# Designing a minibinder for the loops of Dester_0017

Loops pose an awkward chemical problem: they offer a mixture of charges, exposed backbone and small nonpolar patches, each calling for a different partner. The site considered here, on the UPF0235 protein Dester_0017 from Desulfurobacterium, consists mostly of loops rich in lysine, arginine and proline, next to a short stretch of strand. The binder is a helical protein of 94 residues.

Target sequence: MLQVKKKGEAIEIEVKVQPKASRNKIEKVEEGRLKIKVTVPPEGGKANQKIIELLSKALKVPKRDIDIVKGETSRIKVVRIEGVTLANLQEKLGVKVVKIS

Starting binder: SYYFMKNPEYKKQFEIALKEIDKYAKRLNKILKIEVKSKKDIKEKKELLEKILEEAQYIFDLVDEELADAVEEVIGNNLAIPIFDELEKLYKLQ

Modelled complex:
Amino acid sequence: MLQVKKKGEAIEIEVKVQPKASRNKIEKVEEGRLKIKVTVPPEGGKANQKIIELLSKALKVPKRDIDIVKGETSRIKVVRIEGVTLANLQEKLGVKVVKIS
Amino acid sequence: SYYFMKNPEYKKQFEIALKEIDKYAKRLNKILKIEVKSKKDIKEKKELLEKILEEAQYIFDLVDEELADAVEEVIGNNLAIPIFDELEKLYKLQ
């Protein structure tokens, strides 16, 4: 199940990034984290830009409402998302979610 | 082997995807031949290589989900692996 933290009116999730992939895709949940494949190299911030783009498209949330708040240079990142409910997250990503805080 | 090839519709979809991948493979071959003489050449070649994988993503929209893993494998073998091998060489030249 995807672990979700509530931070005021926003949510936070952990993302595990697989760079240098053959496909850009939001994958399954692994160890409470959302796995995301990206076709870009890991350096230069391009992975972060692609993650925001993929989440924005999947969740129907503007890119400006999605921020990487921890792990900008790590494969494990904390992503803050505004304007999405737990129900929307579960429906649009096709995953089971659990609020952990 | 791909068991979905017994379905005529899936076979047609896969053949269309292979033709599109081949177009990018030919473009990749031309880019790989670019001689690197300067840091400007490194930057330019990097951008051309990265653009192939970005542009090729639409190929997944040409096929049903049943074919996606097979298409991803072909893109991996013919595009992604050689692209990232070359990108790594270019990073070492910087």
């Amino acid at each position: 199940m995807l672990q979700v933290k509530k931070k005021g009116e926003a949510i936070e999730i952990e993302v595990k990034v697989q760079p240098k992939a053959s496909r850009n895709k939001i994958e399954k949940v692994e160890e409470g984290r959302l796995k995301i494949k990206v076709t870009v190299p890991p350096e230069g911030g391009k992975a972060n830009q692609k993650i925001i783009e993929l989440l924005s498209k999947a969740l129907k949330v503007p890119k400006r409402d999605i921020d990487i708040v921890k792990g900008e240079t790590s494969r494990i990142k904390v992503v803050r998302i505004e304007g999405v409910t737990l129900a929307n997250l579960q429906e649009k990503l096709g995953v089971k979610v659990v609020k952990i805080s | 082997s791909y068991y979905f090839m017994k379905n005529p519709e899936y076979k047609k979809q896969f053949e269309i995807a292979l033709k599109e991948i081949d177009k990018y493979a030919k473009r990749l071959n031309k880019i790989l031949k670019i001689e690197v003489k300067s840091k400007k050449d490194i930057k330019e070649k990097k951008e051309l290589l990265e653009k192939i994988l970005e542009e090729a993503q639409y190929i997944f929209d040409l096929v049903d989900e049943e074919l996606a893993d097979a298409v991803e494998e072909v893109i991996g073998n013919n595009l992604a692996i050689p692209i990232f091998d070359e990108l790594e060489k270019l990073y070492k030249l910087q």

All structures and outcomes below are computed from models of the interface, not measured. Each variant is compared with the reference, meaning the best design up to that point.

## 1. E72D/F84E

On binder helix 4, E72 lies against the target's R23 and forms a salt bridge with its K37, while F84 rests on the target's K20, V40 and P41. What happens when one acid is shortened and another replaces the ring?

Prediction: The pair strongly destabilizes the complex. No reliable binding arrangement emerges, and the two effects cannot be separated.

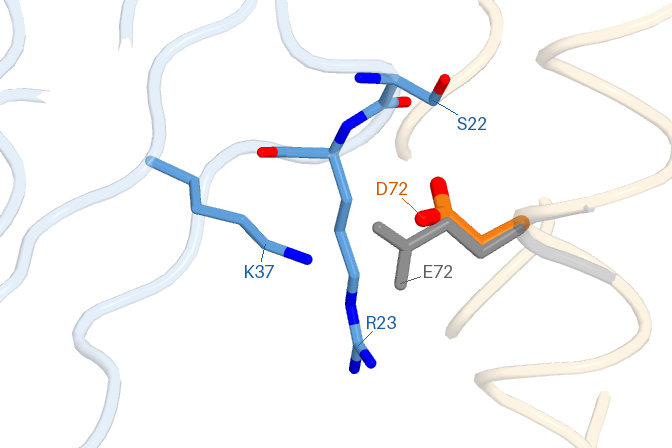
E72D, with the variant overlaid on the earlier pose, shows the old side chain in gray, the new one in orange and target S22, R23 and K37 in blue. Throughout, dashed lines are the polar contacts of just the one model drawn; the discussion ignores those that don't recur across predictions.

## 2. E65R/E72D

Binder E65, on helix 4, forms salt bridges with target R23 and K25. What follows from reversing its charge while also shortening E72, the partner of target K37?

Prediction: Stability falls sharply, and the binder's placement becomes uncertain. Arginine may repel the basic loop and aspartate may fall short of K37, but either could be responsible.

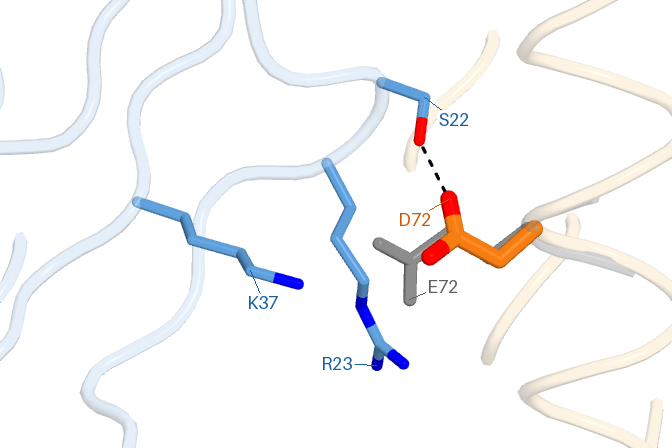
E72D is shown with target S22, R23 and K37.

## 3. F84D

Binder F84 touches target K20, V40 and P41. How does a small acid fare beside that lysine?

Prediction: It greatly destabilizes the complex, leaving no dependable pose. Any attraction to K20 apparently cannot make up for the ring's broad surface.

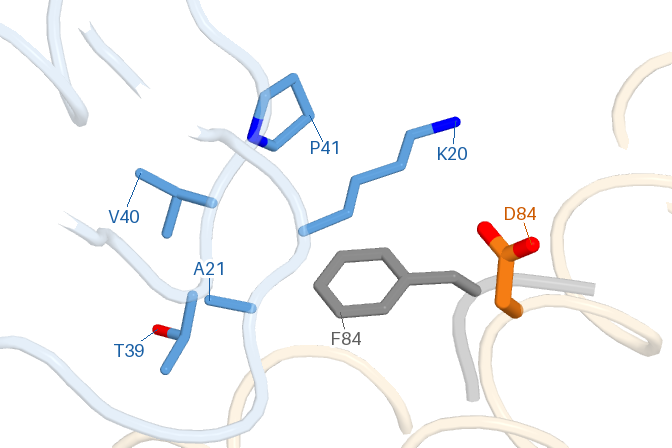
F84D is shown with target K20, A21, T39, V40 and P41.

## 4. E72S

Binder E72 reaches target R23 and K37. Can a short, neutral hydrogen bonder do its job?

Prediction: The complex is much less stable. S72 hydrogen-bonds to target S22, including through backbone, and binder I75 settles against S22 too. These gains seem a poor exchange for the lost salt bridge and R23 contact.

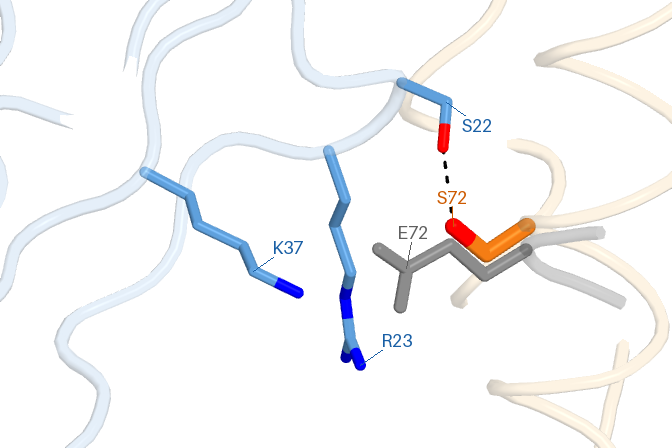
E72S is shown with target S22, R23 and K37.

## 5. Y10K/E50Y

Binder Y10, on helix 2, has no lasting contact with the target. E50, on helix 3, touches target P41 and pairs with target K46. What comes of putting lysine at the first position and tyrosine at the second?

Prediction: Together they stabilize the complex, and this variant becomes the reference. Y50 covers target V40 and P41, while K10 makes no steady contact. The salt bridge to K46 goes, as does that between binder E65 and target K25. An aromatic ring plausibly suits the valine and proline patch, though neither substitution is tested alone.

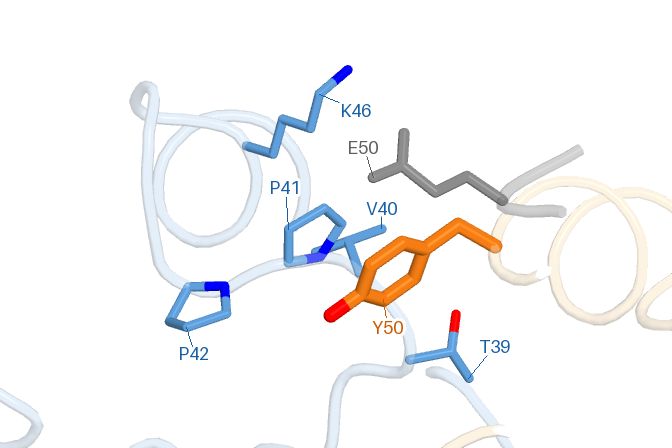
E50Y is shown with target T39, V40, P41, P42 and K46.

## 6. F84L

In the new reference, binder F84 leans mainly on target K20. Is leucine an adequate nonpolar substitute?

Prediction: The complex is strongly destabilized and has no convincing geometry. Being hydrophobic seems insufficient, perhaps because lysine's long chain lies better against a flat ring.

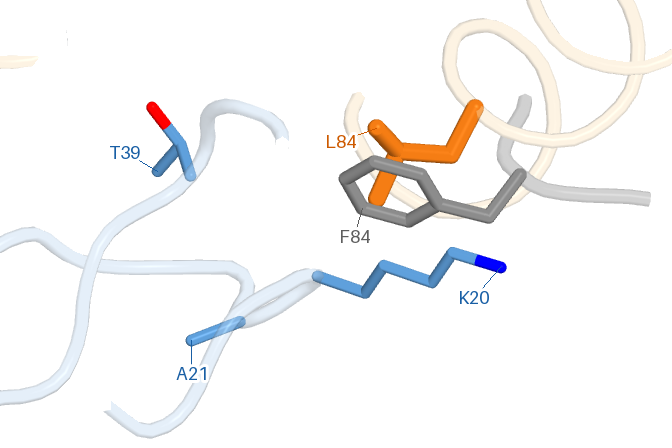
F84L is shown with target K20, A21 and T39.

## 7. L53F

Binder L53, on helix 3, sits against target T39. What does a larger side chain do here?

Prediction: Stability drops steeply. F53 touches target S22 as well as T39, and the binder shifts. Binder D69 gains a salt bridge to K25, while E72 gains one to R23 and a backbone hydrogen bond with S22. However, binder Y50 leaves V40, A80 leaves S22, and Q57 loses its bond to the N24 backbone. The extra bulk probably disturbs the overall fit.

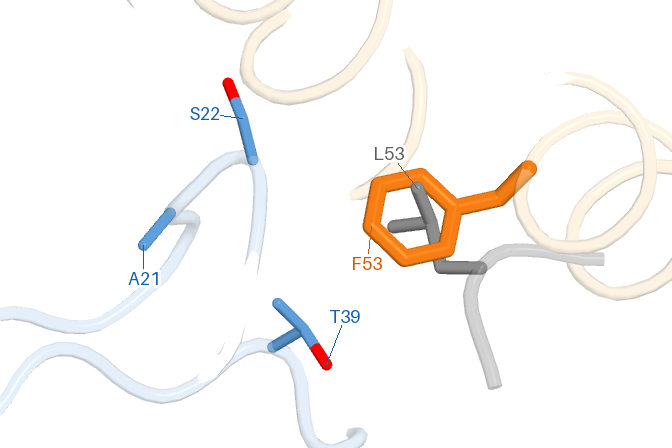
L53F is shown with target A21, S22 and T39.

## 8. E72Y/F84V

Binder E72 meets target R23 and K37, and F84 meets target K20. What if position 72 becomes aromatic and position 84 small and branched?

Prediction: A large destabilization follows, with no trustworthy placement. Both a charge and the original ring are gone, so neither can be singled out.

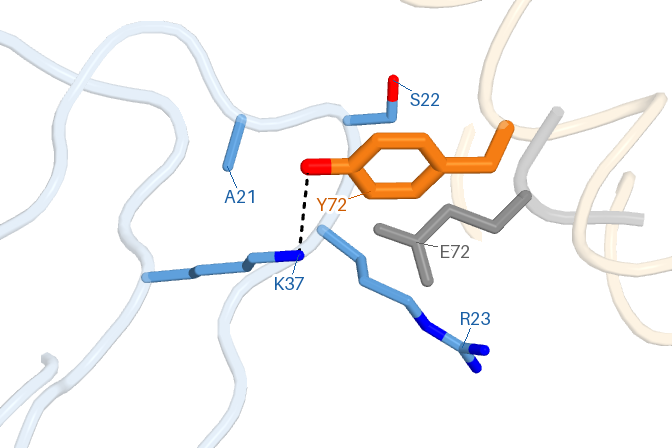
E72Y is shown with target A21, S22, R23 and K37.

## 9. F84I

How does isoleucine, which branches close to the backbone, serve in place of binder F84 against target K20?

Prediction: Like leucine, it severely destabilizes the complex and leaves the pose unresolved. This again suggests a need for the ring's shape or reach.

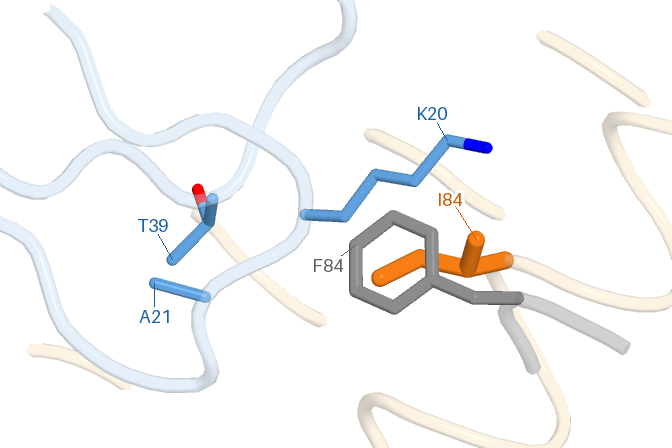
F84I is shown with target K20, A21 and T39.

## 10. E72L

Binder E72 combines nonpolar carbons with a charged tip as it contacts target R23 and K37. What does a purely nonpolar side chain offer?

Prediction: The complex loses much of its stability, and no clear docking position is found. The carboxylate is probably needed among these basic residues.

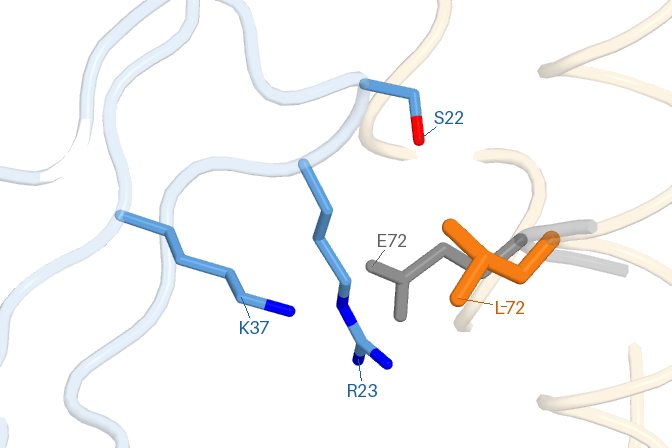
E72L is shown with target S22, R23 and K37.

## 11. F84Q

Glutamine is fairly long, flexible and polar at its tip. Can it replace binder F84 alongside target K20?

Prediction: It strongly destabilizes the complex. Q84 still lies against K20, so the contacts alone do not explain the drop. A thinner, more mobile side chain may cover the surface less well.

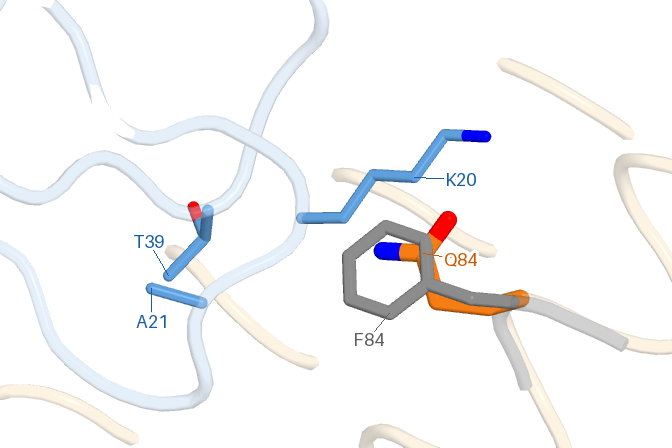
F84Q is shown with target K20, A21 and T39.

## 12. F84Y

What changes if binder F84, resting on target K20, acquires a hydroxyl group?

Prediction: Tyrosine stabilizes the complex, and the reference now carries Y10K/E50Y/F84Y. Y84 lies against target K20 and A21 and hydrogen-bonds to the backbone of A21 and T39. The ring likely preserves the packing while the hydroxyl ties it to both loops.

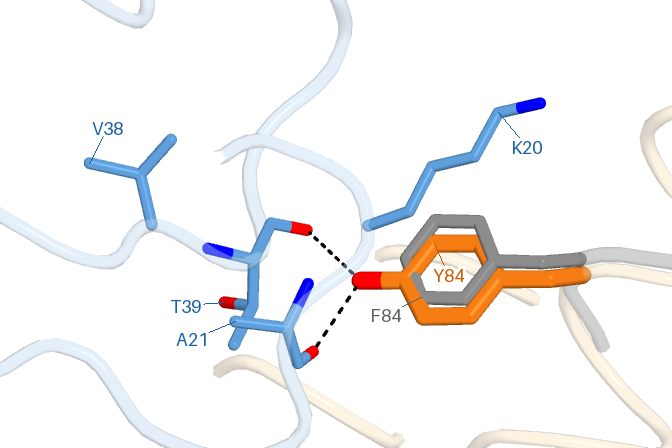
F84Y is shown with target K20, A21, V38 and T39.

## 13. Q57F/Y84F

Binder Q57, on helix 3, hydrogen-bonds to the backbone of target S22 and N24 and touches R23. Y84 bonds to the backbone of target A21 and T39. How does phenylalanine fare at both positions?

Prediction: The complex is far less stable, with no credible pose. Neither new side chain can supply those hydrogen bonds. Earlier references dock with F84, which casts suspicion on Q57F without isolating it.

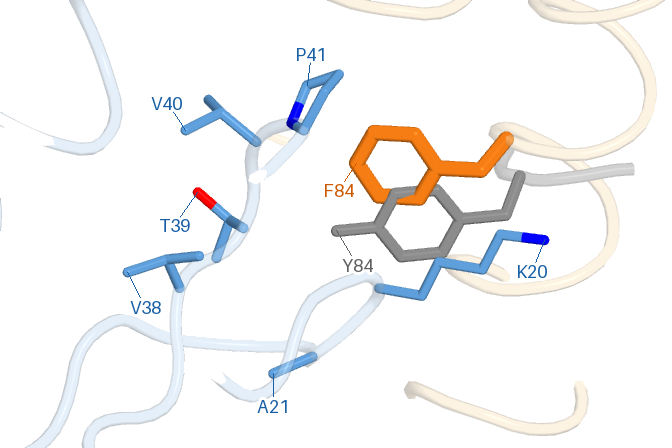
Y84F is shown with target K20, A21, V38, T39, V40 and P41.

## 14. E72L

Binder E72 still contacts target R23 and K37. What does leucine do now that Y84 is present?

Prediction: Destabilization is again large, although this time the binder finds a pose. L72 touches target S22 and binder Y50 gains contact with T39, but the extra packing apparently cannot replace the salt bridge and R23 contact.

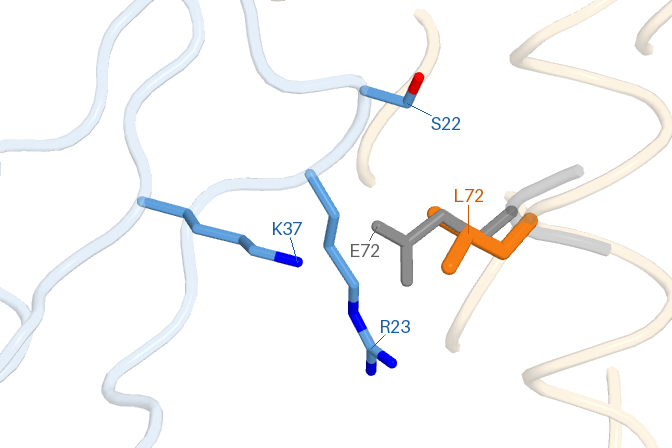
E72L is shown with target S22, R23 and K37.

## 15. Q57K/F60T

Binder Q57 bonds to the backbone of target S22 and N24, and both it and F60, a turn further along helix 3, touch target R23. What is the effect of lysine and threonine here?

Prediction: They sharply destabilize the complex, and its geometry becomes doubtful. A positive charge near R23, lost backbone bonds and the missing ring could all contribute.

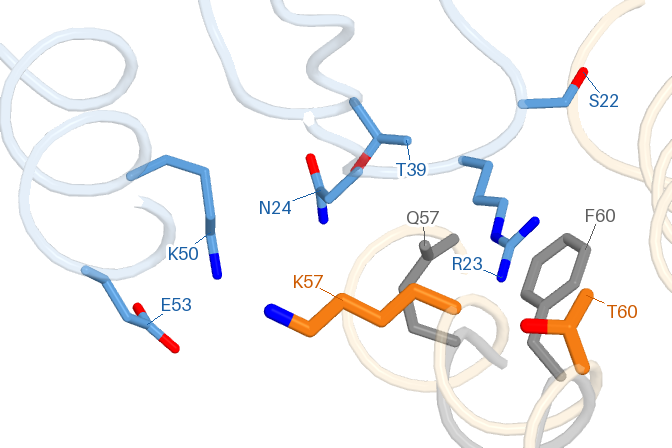
Q57K/F60T is overlaid on the earlier pose, with target S22, R23, N24, T39, K50 and E53.

## 16. F60K/I75Q

Binder F60 lies against target R23, while I75, on helix 4, only grazes target S22. What happens when both turn polar?

Prediction: Stability suffers greatly, and no firm pose remains. Exchanging a ring for a like charge beside arginine is a plausible cause, though I75Q may share the blame.

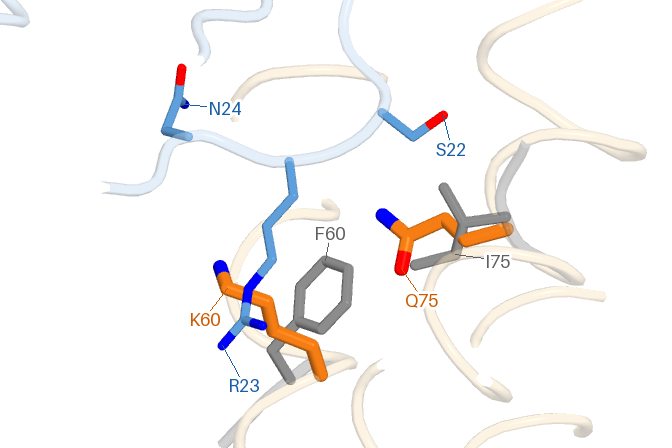
F60K/I75Q is overlaid on the earlier pose, with target S22, R23 and N24.

## 17. Q57N

Binder Q57 touches target R23 and offers its amide to the backbone of S22 and N24. What if that amide sits on a chain one carbon shorter?

Prediction: The complex is destabilized, though more moderately. N57 keeps the N24 backbone bond, rests against N24 and bonds to target T39. It gives up S22 and R23, and binder Y84 loses its bond to the T39 backbone. Glutamine's length seems to place the amide better.

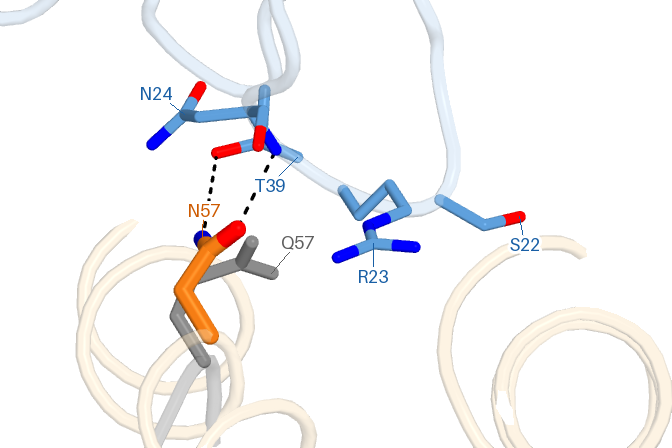
Q57N is shown with target S22, R23, N24 and T39.

## 18. A68F/Y91N

On binder helix 4, A68 just brushes target R23, and Y91 hydrogen-bonds to target E43. What results from enlarging the first and shrinking the second?

Prediction: The pair destabilizes the complex. F68 lies against R23, but N91 has no lasting target contact, and binder E72 switches its salt bridge from K37 to R23. Either the lost E43 bond or the redirected glutamate might account for the decline.

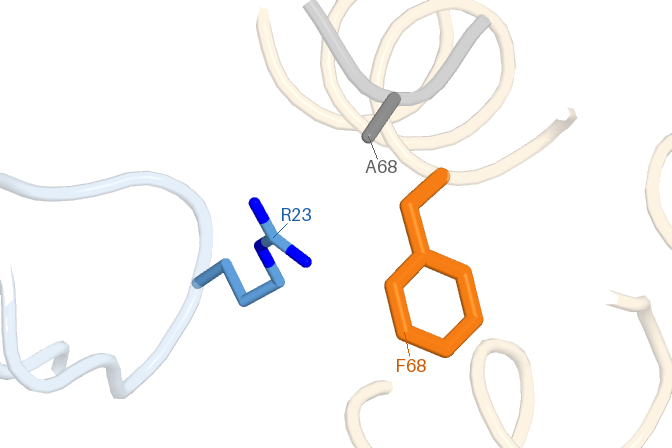
A68F is shown with target R23.

## The resulting design

The best design is variant 12, carrying Y10K/E50Y/F84Y. Its interface is modelled with confidence, and it is predicted to form a much more stable complex than the starting binder.

Final binder: SYYFMKNPEKKKQFEIALKEIDKYAKRLNKILKIEVKSKKDIKEKKELLYKILEEAQYIFDLVDEELADAVEEVIGNNLAIPIYDELEKLYKLQ

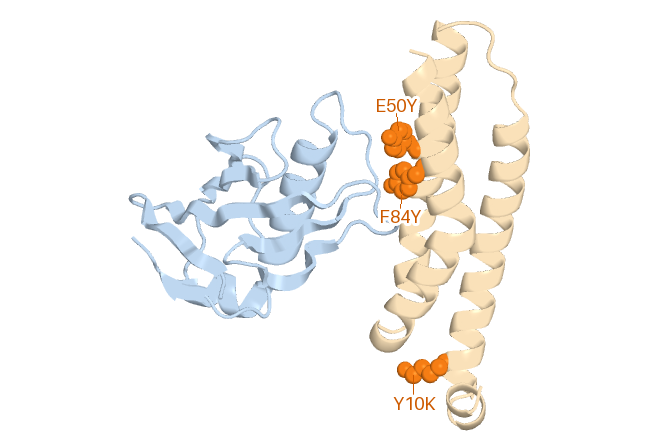
The whole final complex shows the target in pale blue, the binder in pale orange and the side chains that differ from the start as orange spheres.

## What this target wants

The predictions favor an interface carried by binder helices 3 and 4. Position 84 does best with tyrosine, whose ring meets target K20 and A21 while the side chain bonds to the backbone of A21 and T39. Position 72 favors glutamate, reaching target K37 past R23, and position 57 favors glutamine, long enough to engage the backbone of target S22 and N24. At position 53, leucine fits against target T39 better than phenylalanine.

Support is less direct for Y50 over target V40 and P41, F60 against target R23, and Y91 bonded to target E43, since these positions change only in pairs. Binder A80 against target S22 and binder K46 paired with target E43 complete the modelled interface but are never varied.

The models argue against nonaromatic residues at 84, removing the charge at 72, shortening 57, adding bulk at 53 and, more tentatively, placing positive charges near target R23. New contacts are repeatedly predicted to be a poor trade when they cost the backbone hydrogen bonds or the salt bridge to K37.